Side-chain changes in a nanobody against an Imm61 family immunity protein

The target is an Imm61 family immunity protein from an unclassified Mycobacterium, or possibly one domain of it.

Target sequence: MTAAPTFSADLLQWARRAGYALTPSDSSGAAILWSDPGGETRYYTRQGDDGWLMLTRASRGGGEQFTLRASSMDVLERYLFGVFGDVIRDDEGLPILRSPWAESDVAVGYNLSPISEDGFMTLSTADSTALAVAQGKTTGLLELVPLSQYLRLNISELKDSFLSEDGAPLMSGDSYTRTSNQ

Starting nanobody, numbered sequentially along the chain: QVQLQESGGGLVQAGGSLRLSCAASEHTSDLKATGWFRQAPGKEREFVAAISEKSGRTYYADSVKGRFTISRDNAKRTQYLQMSSLKPEDTAVYYCAADLYRVYPPSVDYWDYWGQGTQVTVSS

The two are predicted to dock like this:
């Protein structure tokens, strides 16, 4: 039996700022982040036998729908910092971040696979270490391109990006901040 | 389960205006966003506009910015798309949509609830 994964204190604080509370474990081994009031929106996280994390989401009385697989909690949490970061910006009156999501916007050092026969797209490091999997061509880009950019930043920088007016250091104008040495 | 019903579509001359309405069958307090998509014949459904249900902030596709305005009347559980300076390329079926998860979901794949659609036709 695989125990429910444990979120970092930083992510839990961030989620609460976005209006999400934690149920640490349910009968299926999921850790659940759910929206106030009443838990109408829920994110379920489970760890598989291969060590990968499965993120699903559900609303109201509906069933769980696939959202993301991640190779580690570090990867999964960066994704969730982005999801909740957008909510925090909206709640707190900051401008939306129009985070680019074209294939050409993938961060240096990362690659996206072509969409598979089963409809999945994989984000990997340049040396082909798989980091995350998303479903759908458009949805895969929307999920994985920004994630590739979040992976460049430490957690403090990522939080700062979602709390700053212009999105720095994640963003520079309407584009992601370049990280290449000059 | 939220049911969405569009109204206000029709035929209009280029340069003209229309206002679309989207009524929700029940309360929308748990929604993150509502908005509009459109689908022209032979094309994929594309994002038009959205409004955050909590903050009231609005978002627009570049092709409609400055010409379309989304707004809402929470007392009537209705949101509106005011379309002006209409062009023949705005001809499409317009769909109202609602989402439970994100405040700015530009892709059809994110949206949880959909209306039946209303035809807008812009003649030259």
């Amino acid at each position: 039996m695989t125990a429910a994964p444990t979120f970092s204190a930083d992510l839990l604080q961030w989620a609460r700022r976005a209006g999400y509370a934690l149920t640490p474990s349910d009968s299926s081994g999921a850790a659940i982040l759910w929206s106030d009031p009443g838990g109408e929106t829920r994110y379920y996280t489970r760890q598989g036998d291969d060590g990968w994390l499965m993120l699903t989401r559900a609303s109201r009385g509906g069933g769980e729908q696939f959202t993301l697989r991640a190779s580690s909690m570090d990867v999964l949490e960066r994704y969730l910092f982005g999801v909740f970061g957008d909510v925090i910006r909206d709640d707190e009156g900051l401008p939306i971040l129009r985070s680019p999501w074209a294939e050409s916007d993938v961060a240096v050092g990362y690659n996206l696979s072509p969409i598979s026969e089963d409809g999945f797209m994989t984000l990997s490091t340049a040396d082909s270490t798989a980091l995350a999997v998303a479903q759908g061509k458009t949805t895969g880009l929307l999920e994985l391109v920004p994630l590739s950019q979040y992976l460049r930043l430490n957690i403090s920088e990522l939080k700062d990006s979602f709390l700053s007016e212009d999105g720095a250091p994640l963003m520079s104008g309407d584009s992601y901040t370049r990280t290449s040495n000059q | 389960q939220v049911q969405l019903q569009e109204s206000g579509g029709g035929l209009v001359q280029a340069g003209g205006s229309l206002r679309l309405s989207c009524a929700a069958s029940e309360h929308t307090s748990d929604l993150k966003a509502t908005g509009w998509f459109r689908q022209a014949p032979g094309k994929e459904r594309e994002f038009v506009a959205a409004i955050s249900e909590k903050s009231g902030r609005t978002y627009y596709a570049d092709s409609v910015k400055g010409r379309f305005t989304i707004s809402r009347d929470n007392a009537k559980r209705t949101q509106y798309l005011q379309m002006s300076s209409l062009k023949p390329e705005d001809t499409a079926v317009y769909y109202c949509a609602a989402d439970l998860y994100r405040v700015y979901p530009p892709s059809v794949d994110y949206w949880d609830y959909w209306g039946q659609g209303t035809q807008v036709t812009v003649s030259s």

Every structure and binding outcome here is a computed prediction, and none has been measured.

The first mutant combines P106T and Y110T in the binder's CDR3. It is predicted to bind far more weakly than the reference, meaning the best design so far, here the starting nanobody. Pro106 only grazes the target's Leu142, whereas Tyr110 lies against the target's Leu142 and Glu143 and hydrogen-bonds to the latter. The mutant has no reliable bound pose. Threonine offers neither tyrosine's reach nor proline's rigidity, and either loss could matter.

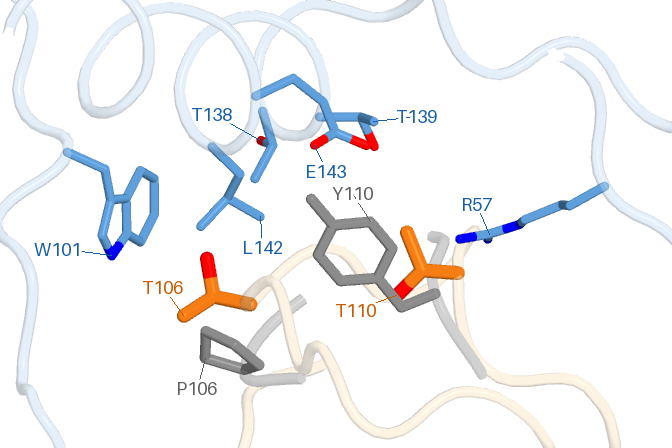
P106T and Y110T overlaid on the reference pose near the target's Thr139, Leu142 and Glu143, with old side chains gray, new ones orange and target residues blue. Here and below, any dashes link polar atoms that lie close in one sampled model; a bond that most other predictions lack is treated as absent in the text.

The joint effect of Y104L and S107D, also in CDR3, is a large drop in predicted engagement. Tyr104 rests on the target's Ile96 and hydrogen-bonds to its Arg98, while Ser107 lightly brushes the target's Thr138, Thr139 and Leu142. The mutant cannot be placed with confidence. Leucine gives up the ring and hydroxyl, and aspartate may bring charge too near a nonpolar side chain.

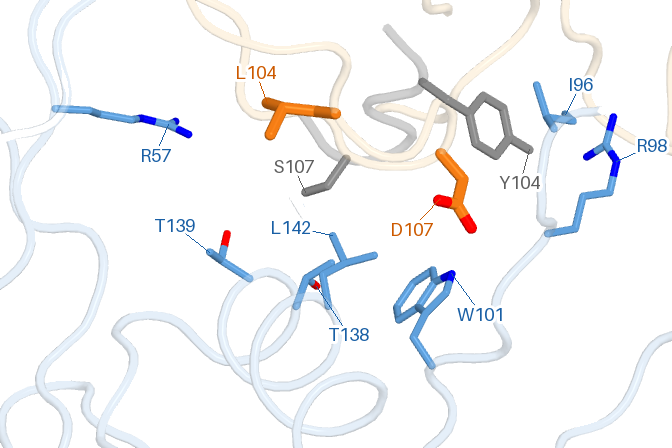
Y104L and S107D overlaid on the reference pose near the target's Ile96, Arg98, Thr139 and Leu142.

After H27Y in CDR1 and S52H in CDR2, predicted affinity is greatly reduced. His27 has only marginal contact with the target's Arg60, but Ser52 hydrogen-bonds to the target's Asp90. No dependable pose emerges. A histidine ring may not fit where a small hydroxyl meets the carboxylate, although the change at position 27 cannot be excluded as a cause.

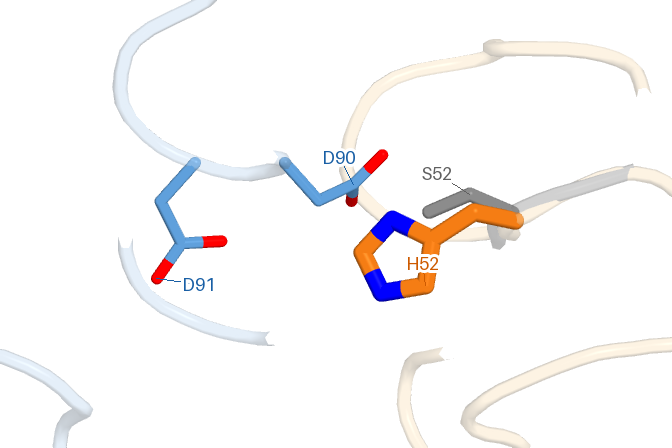
S52H overlaid on the reference pose beside the target's Asp90 and Asp91.

Following Y104T alone, the complex is predicted to be much less stable. Its pose is uncertain, and this time a single change is responsible. Threonine keeps a hydroxyl but holds it close to the backbone, so it probably cannot cover the target's Ile96 or reach its Arg98 as tyrosine does.

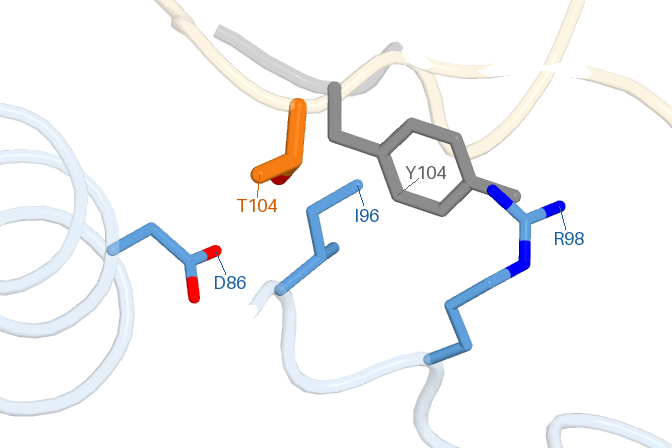
Y104T with the target's Asp86, Ile96 and Arg98.

The Y110K mutant is expected to bind far more weakly than the reference. Lysine could in principle pair with the target's Glu143, the hydrogen-bond partner of Tyr110, yet no convincing complex forms in the model. A complementary charge seems a poor substitute for a broad ring lying against the helix that bears the target's Leu142.

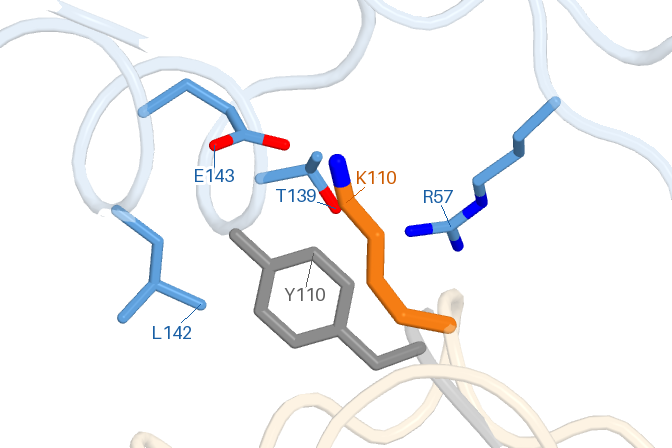
Y110K overlaid on the reference pose near the target's Arg57, Thr139, Leu142 and Glu143.

With E26L in CDR1 and K54L in CDR2, predicted engagement falls sharply. In the reference, Glu26 forms a salt bridge with the target's Arg60, and Lys54 lies against the target's Asp91 and forms another. Leucine can make neither, and the mutant lacks a reliable pose. Nonpolar side chains plausibly suit these charged partners poorly, though the two changes cannot be weighed separately.

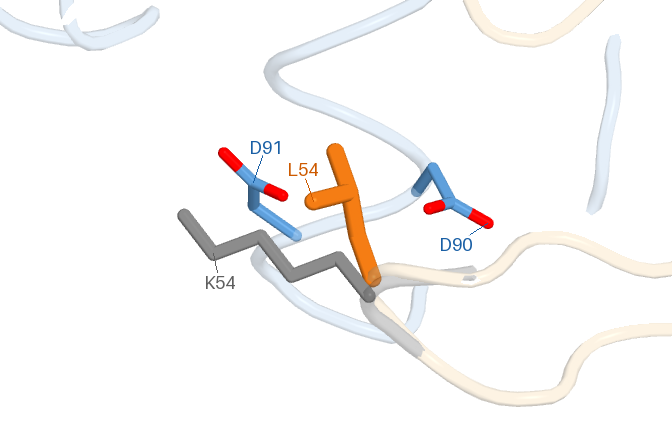
K54L overlaid on the reference pose beside the target's Asp90 and Asp91.

Predicted affinity after Y101W in CDR3 is greatly improved. Tyr101 lies across the target's strand residues Thr41, Arg57, Ala58 and Ser59, hydrogen-bonding to the backbone of the last two. Tryptophan loses those bonds but keeps the packing and extends it to the target's Tyr43. Aromatic contact with this patch thus appears to matter more than the hydroxyl does. The mutant becomes the reference.

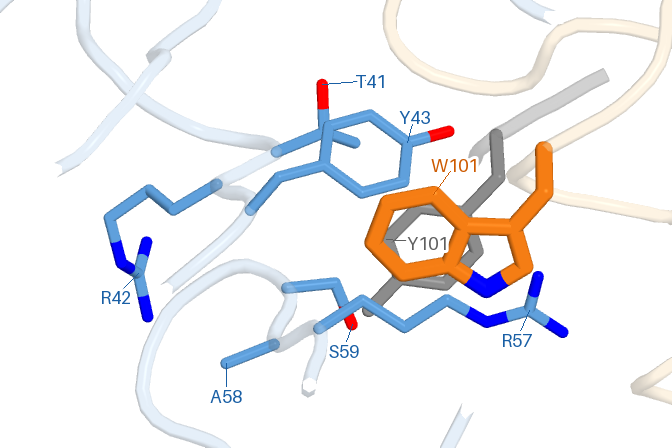
Y101W with the target's Thr41, Tyr43, Arg57, Ala58 and Ser59.

Following W101H and Y104R, the modelled complex is far less stable. The binder's Trp101 covers the strand patch and Tyr104 lies on the target's Ile96 and Arg98, whereas their replacements yield no trustworthy pose. Histidine is smaller and more polar than tryptophan, and arginine would put a positive charge near the target's Arg98. Either could account for the loss.

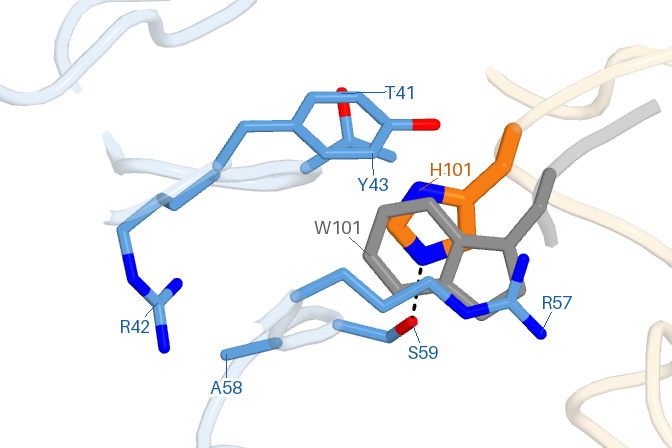
W101H with the target's Thr41, Tyr43, Arg57, Ala58 and Ser59.

A mutant carrying K32W in CDR1 and S107F in CDR3 is predicted to bind much more weakly. In the reference, Lys32 hydrogen-bonds to the target's Tyr20, and Ser107 sits against the target's own Trp101. The mutant's placement is unresolved. Both changes introduce bulky rings, which may crowd the interface, and one also removes a positive charge.

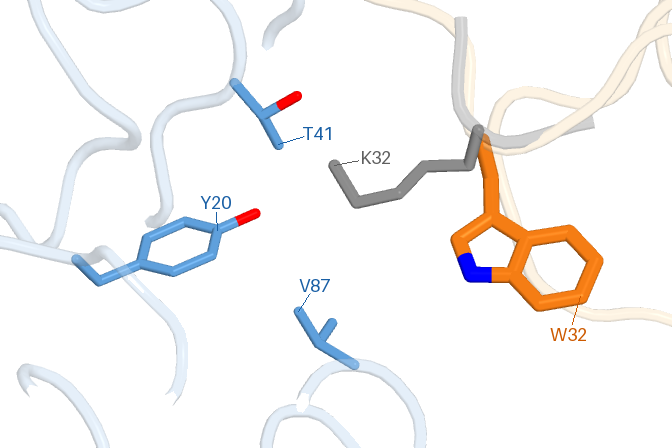
K32W with the target's Tyr20, Thr41 and Val87.

The effect of Y110D is a steep reduction in predicted engagement. In the current reference, Tyr110 hydrogen-bonds to the target's Arg57 and Glu143 and lies against its Thr139 and Leu142. Aspartate, which gives no credible pose, is short and could be repelled by Glu143. Since both charges fare badly here, the loss of the tyrosine itself is the likelier common cause.

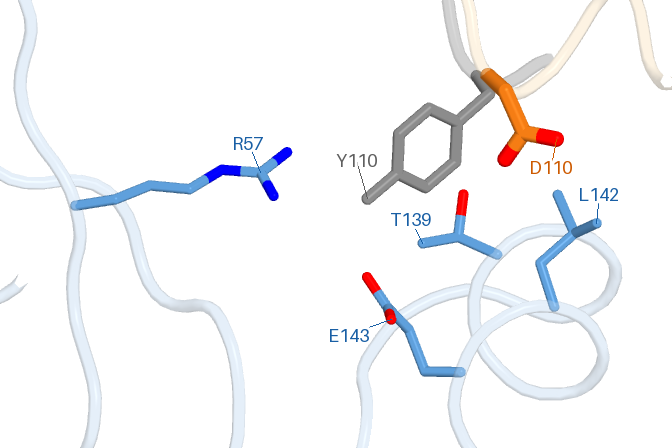
Y110D overlaid on the reference pose near the target's Arg57, Thr139, Leu142 and Glu143.

After W101Q and P106L, predicted affinity is far lower. The binder's Trp101 spans the strand patch, and Pro106 nestles against the target's Trp101 and Leu142. No well-defined complex results. Glutamine has no ring to lay on the strands, and leucine may loosen a loop shape that proline holds, but their shares of the loss are unknown.

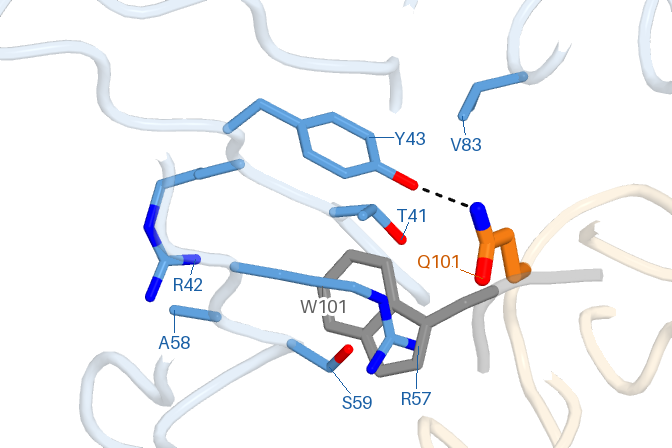
W101Q with the target's Thr41, Tyr43, Arg57, Ser59 and Val83.

Following K54N and Y59M in CDR2, the complex is computed to be much less stable. Asn54 only skims the target's Asp90 and Asp91, without the salt bridge that lysine makes to Asp91. Met59 keeps tyrosine's contact with the target's Ile96 and also touches its Arg98, while the binder's Tyr104 stops packing against that arginine. The lost charge pair or the displaced ring contact may be responsible.

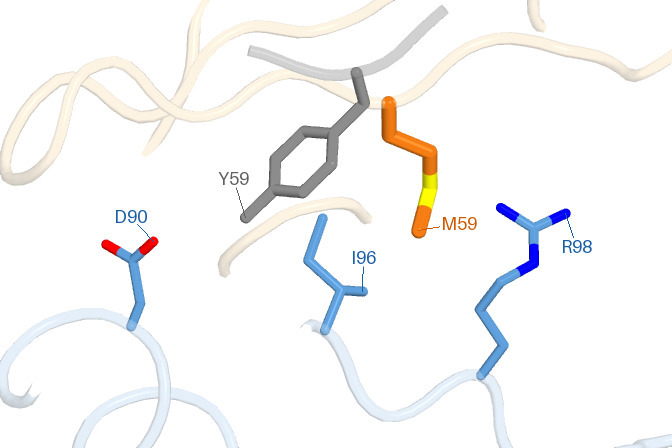
Y59M with the target's Asp90, Ile96 and Arg98.

The mutant with D30E in CDR1 and V103Y in CDR3 is expected to bind far more weakly. Asp30 forms a salt bridge with the target's Arg60 but also sits close to the like-charged Glu40 of the target, and Val103 lies against the target's Asp86 and Asp90. The mutant has no secure pose. Glutamate may carry the charge nearer to Glu40, or tyrosine may be too large for valine's place.

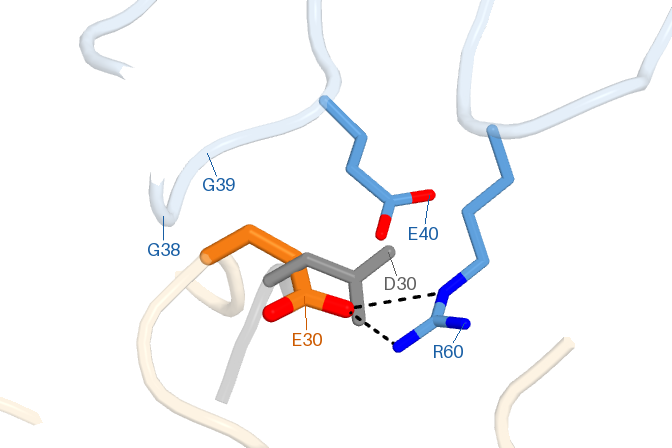
D30E with the target's Gly38, Gly39, Glu40 and Arg60.

Together, D30S in CDR1 and R57N in CDR2 improve predicted engagement. Ser30 gives up the salt bridge to the target's Arg60 but replaces the clash of charges at its Glu40 with a hydrogen bond. The binder's Arg57 touches the target's Gly93 and bonds to its backbone, whereas Asn57 bonds to the backbone of the target's Leu94 and rests on Ile96. Nearby, the binder's Ser107 gains a hydrogen bond to the target's Thr139, while Asp109 loses one to Thr138. Less repulsion and a closer fit to the target loop are both plausible causes. Both changes enter the reference.

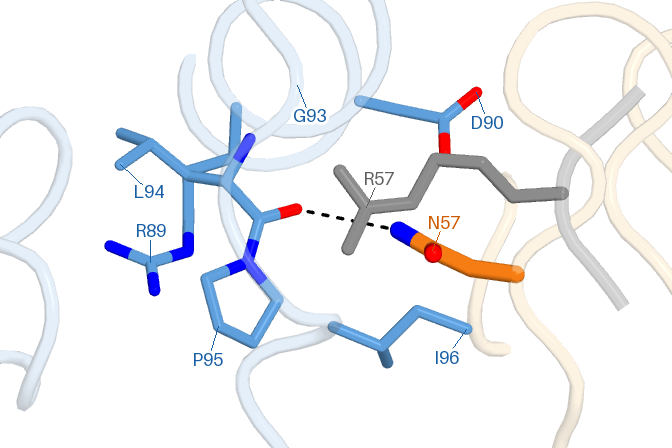
R57N with the target's Gly93, Leu94, Pro95 and Ile96.

Predicted affinity after N57V and Y104K is greatly reduced. Val57 still touches the target's Ile96, but its side chain cannot hydrogen-bond to the Leu94 backbone. Lys104 leaves the target's Ile96 and Arg98, making instead a salt bridge with its Asp86 and a hydrogen bond with its Ser99. These new polar contacts apparently do not repay what is lost, in keeping with the other replacements of Tyr104.

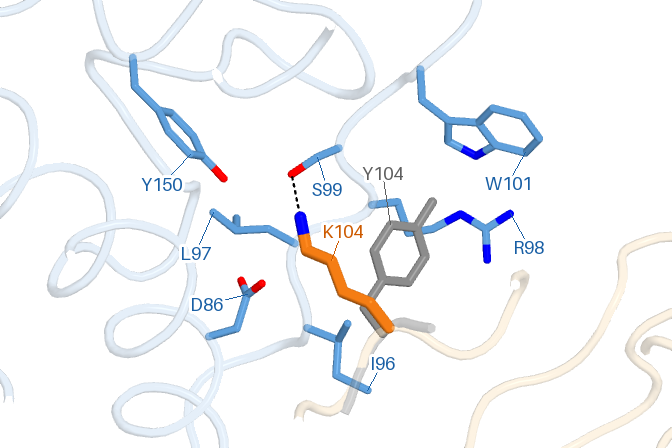
Y104K with the target's Asp86, Ile96, Arg98 and Ser99.

Following K54R, the modelled complex is about as stable as the reference. Arginine preserves the salt bridge with the target's Asp91, though not lysine's packing against it. Either long, basic side chain seems to serve here, and the reference keeps lysine.

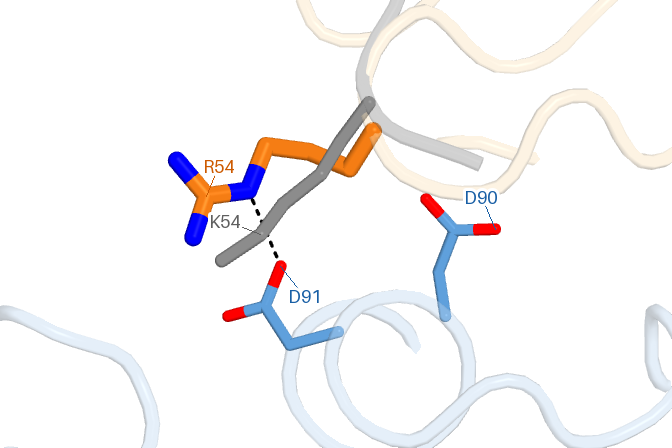
K54R with the target's Asp90 and Asp91.

The mutant combining K32R and W101F is predicted to bind more strongly than the reference. Lys32 at this stage rests on the target's Val87, whereas Arg32 forms salt bridges with both Asp90 and Asp91 of the target. Phe101 retains tryptophan's contacts with the strands except that to the target's Arg42. Elsewhere, the binder's Leu100 meets the target's Arg60, while Lys54 loses its bridge to Asp91 and Ser30 parts from Glu40. Arginine's broad charged group may take over the acidic pair while phenylalanine covers enough of the patch, but neither change is tested alone. Both are carried forward.

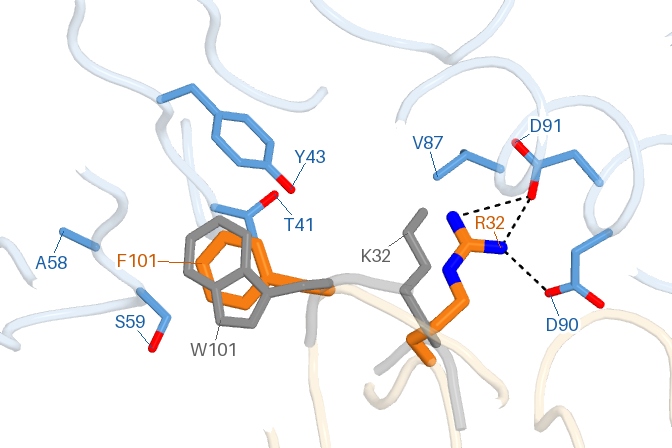
K32R and W101F with the target's Thr41, Tyr43, Ser59, Asp90 and Asp91.

The effect of E53L in CDR2 is reduced predicted engagement. Neither glutamate nor leucine at this position makes lasting contact with the target, so direct contacts do not explain the result. The binder's Glu26 and Leu100 lose their hold on the target's Arg60, and Tyr110 its packing on the target's Arg57, while new contacts appear with the target's Glu40, Thr41 and Val87. This suggests an indirect shift in the loops. The reference keeps Glu53.

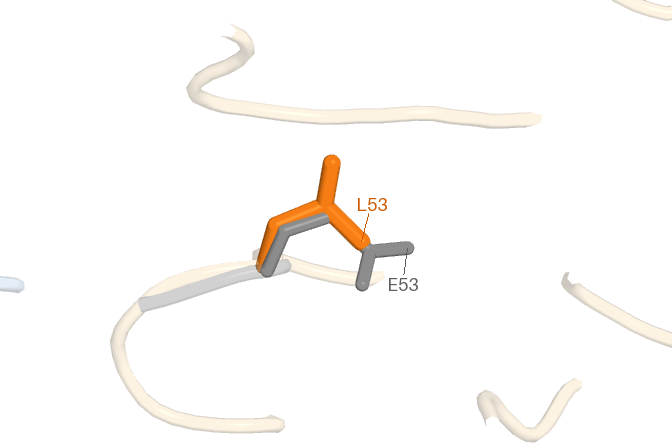
E53L, with no target residue close enough to be drawn.

The best design overall carries D30S, K32R, R57N and Y101F, the last reached by way of tryptophan. It is predicted to bind far more strongly than the starting nanobody, and its interface is modelled with confidence.

Final sequence: QVQLQESGGGLVQAGGSLRLSCAASEHTSSLRATGWFRQAPGKEREFVAAISEKSGNTYYADSVKGRFTISRDNAKRTQYLQMSSLKPEDTAVYYCAADLFRVYPPSVDYWDYWGQGTQVTVSS

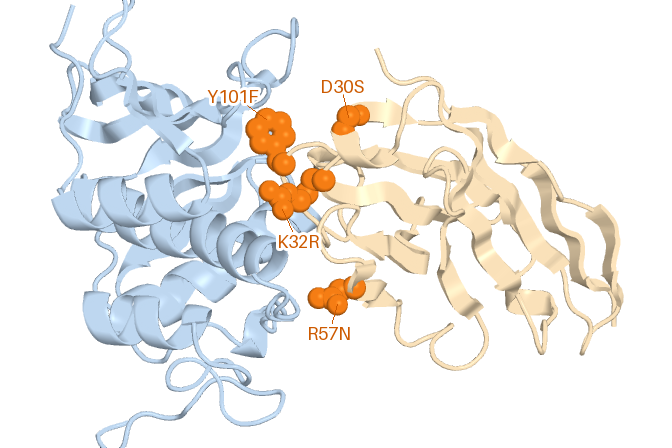
The final complex, with the target pale blue, the binder pale orange and side chains that differ from the start as orange spheres.

Against this target, the predictions favor three aromatic side chains in the binder's CDR3. Position 101 covers the target's Thr41, Tyr43 and Arg57 to Ser59, where tryptophan improves on tyrosine and phenylalanine serves in the best design. Tyr104 lies on the target's Ile96 and Arg98, and Tyr110 lies on the helix from Thr139 to Glu143, hydrogen-bonding to the glutamate. Every replacement tried for these two tyrosines is predicted to weaken binding greatly, including single changes at each.

Around the rings, the predictions favor matched polar groups. The target's Asp90 and Asp91 are met by the binder's Arg32 and the small hydroxyls of Ser52 and Ser55, with lysine or arginine acceptable at position 54. The binder's Asn57 bonds to the backbone of the target's Leu94, Glu26 pairs with the target's Arg60, and a neutral Ser30 avoids repelling the target's Glu40. The evidence for most of these comes from paired changes or modelled contacts and is less firm.

The predictions chiefly argue against trading the CDR3 rings for small or charged side chains, even where a salt bridge is on offer. More tentatively, they disfavor added bulk at binder positions 52, 103 and 107, the loss of Pro106, and leucine in place of charged loop residues, even one such as Glu53 that has no steady contact with the target.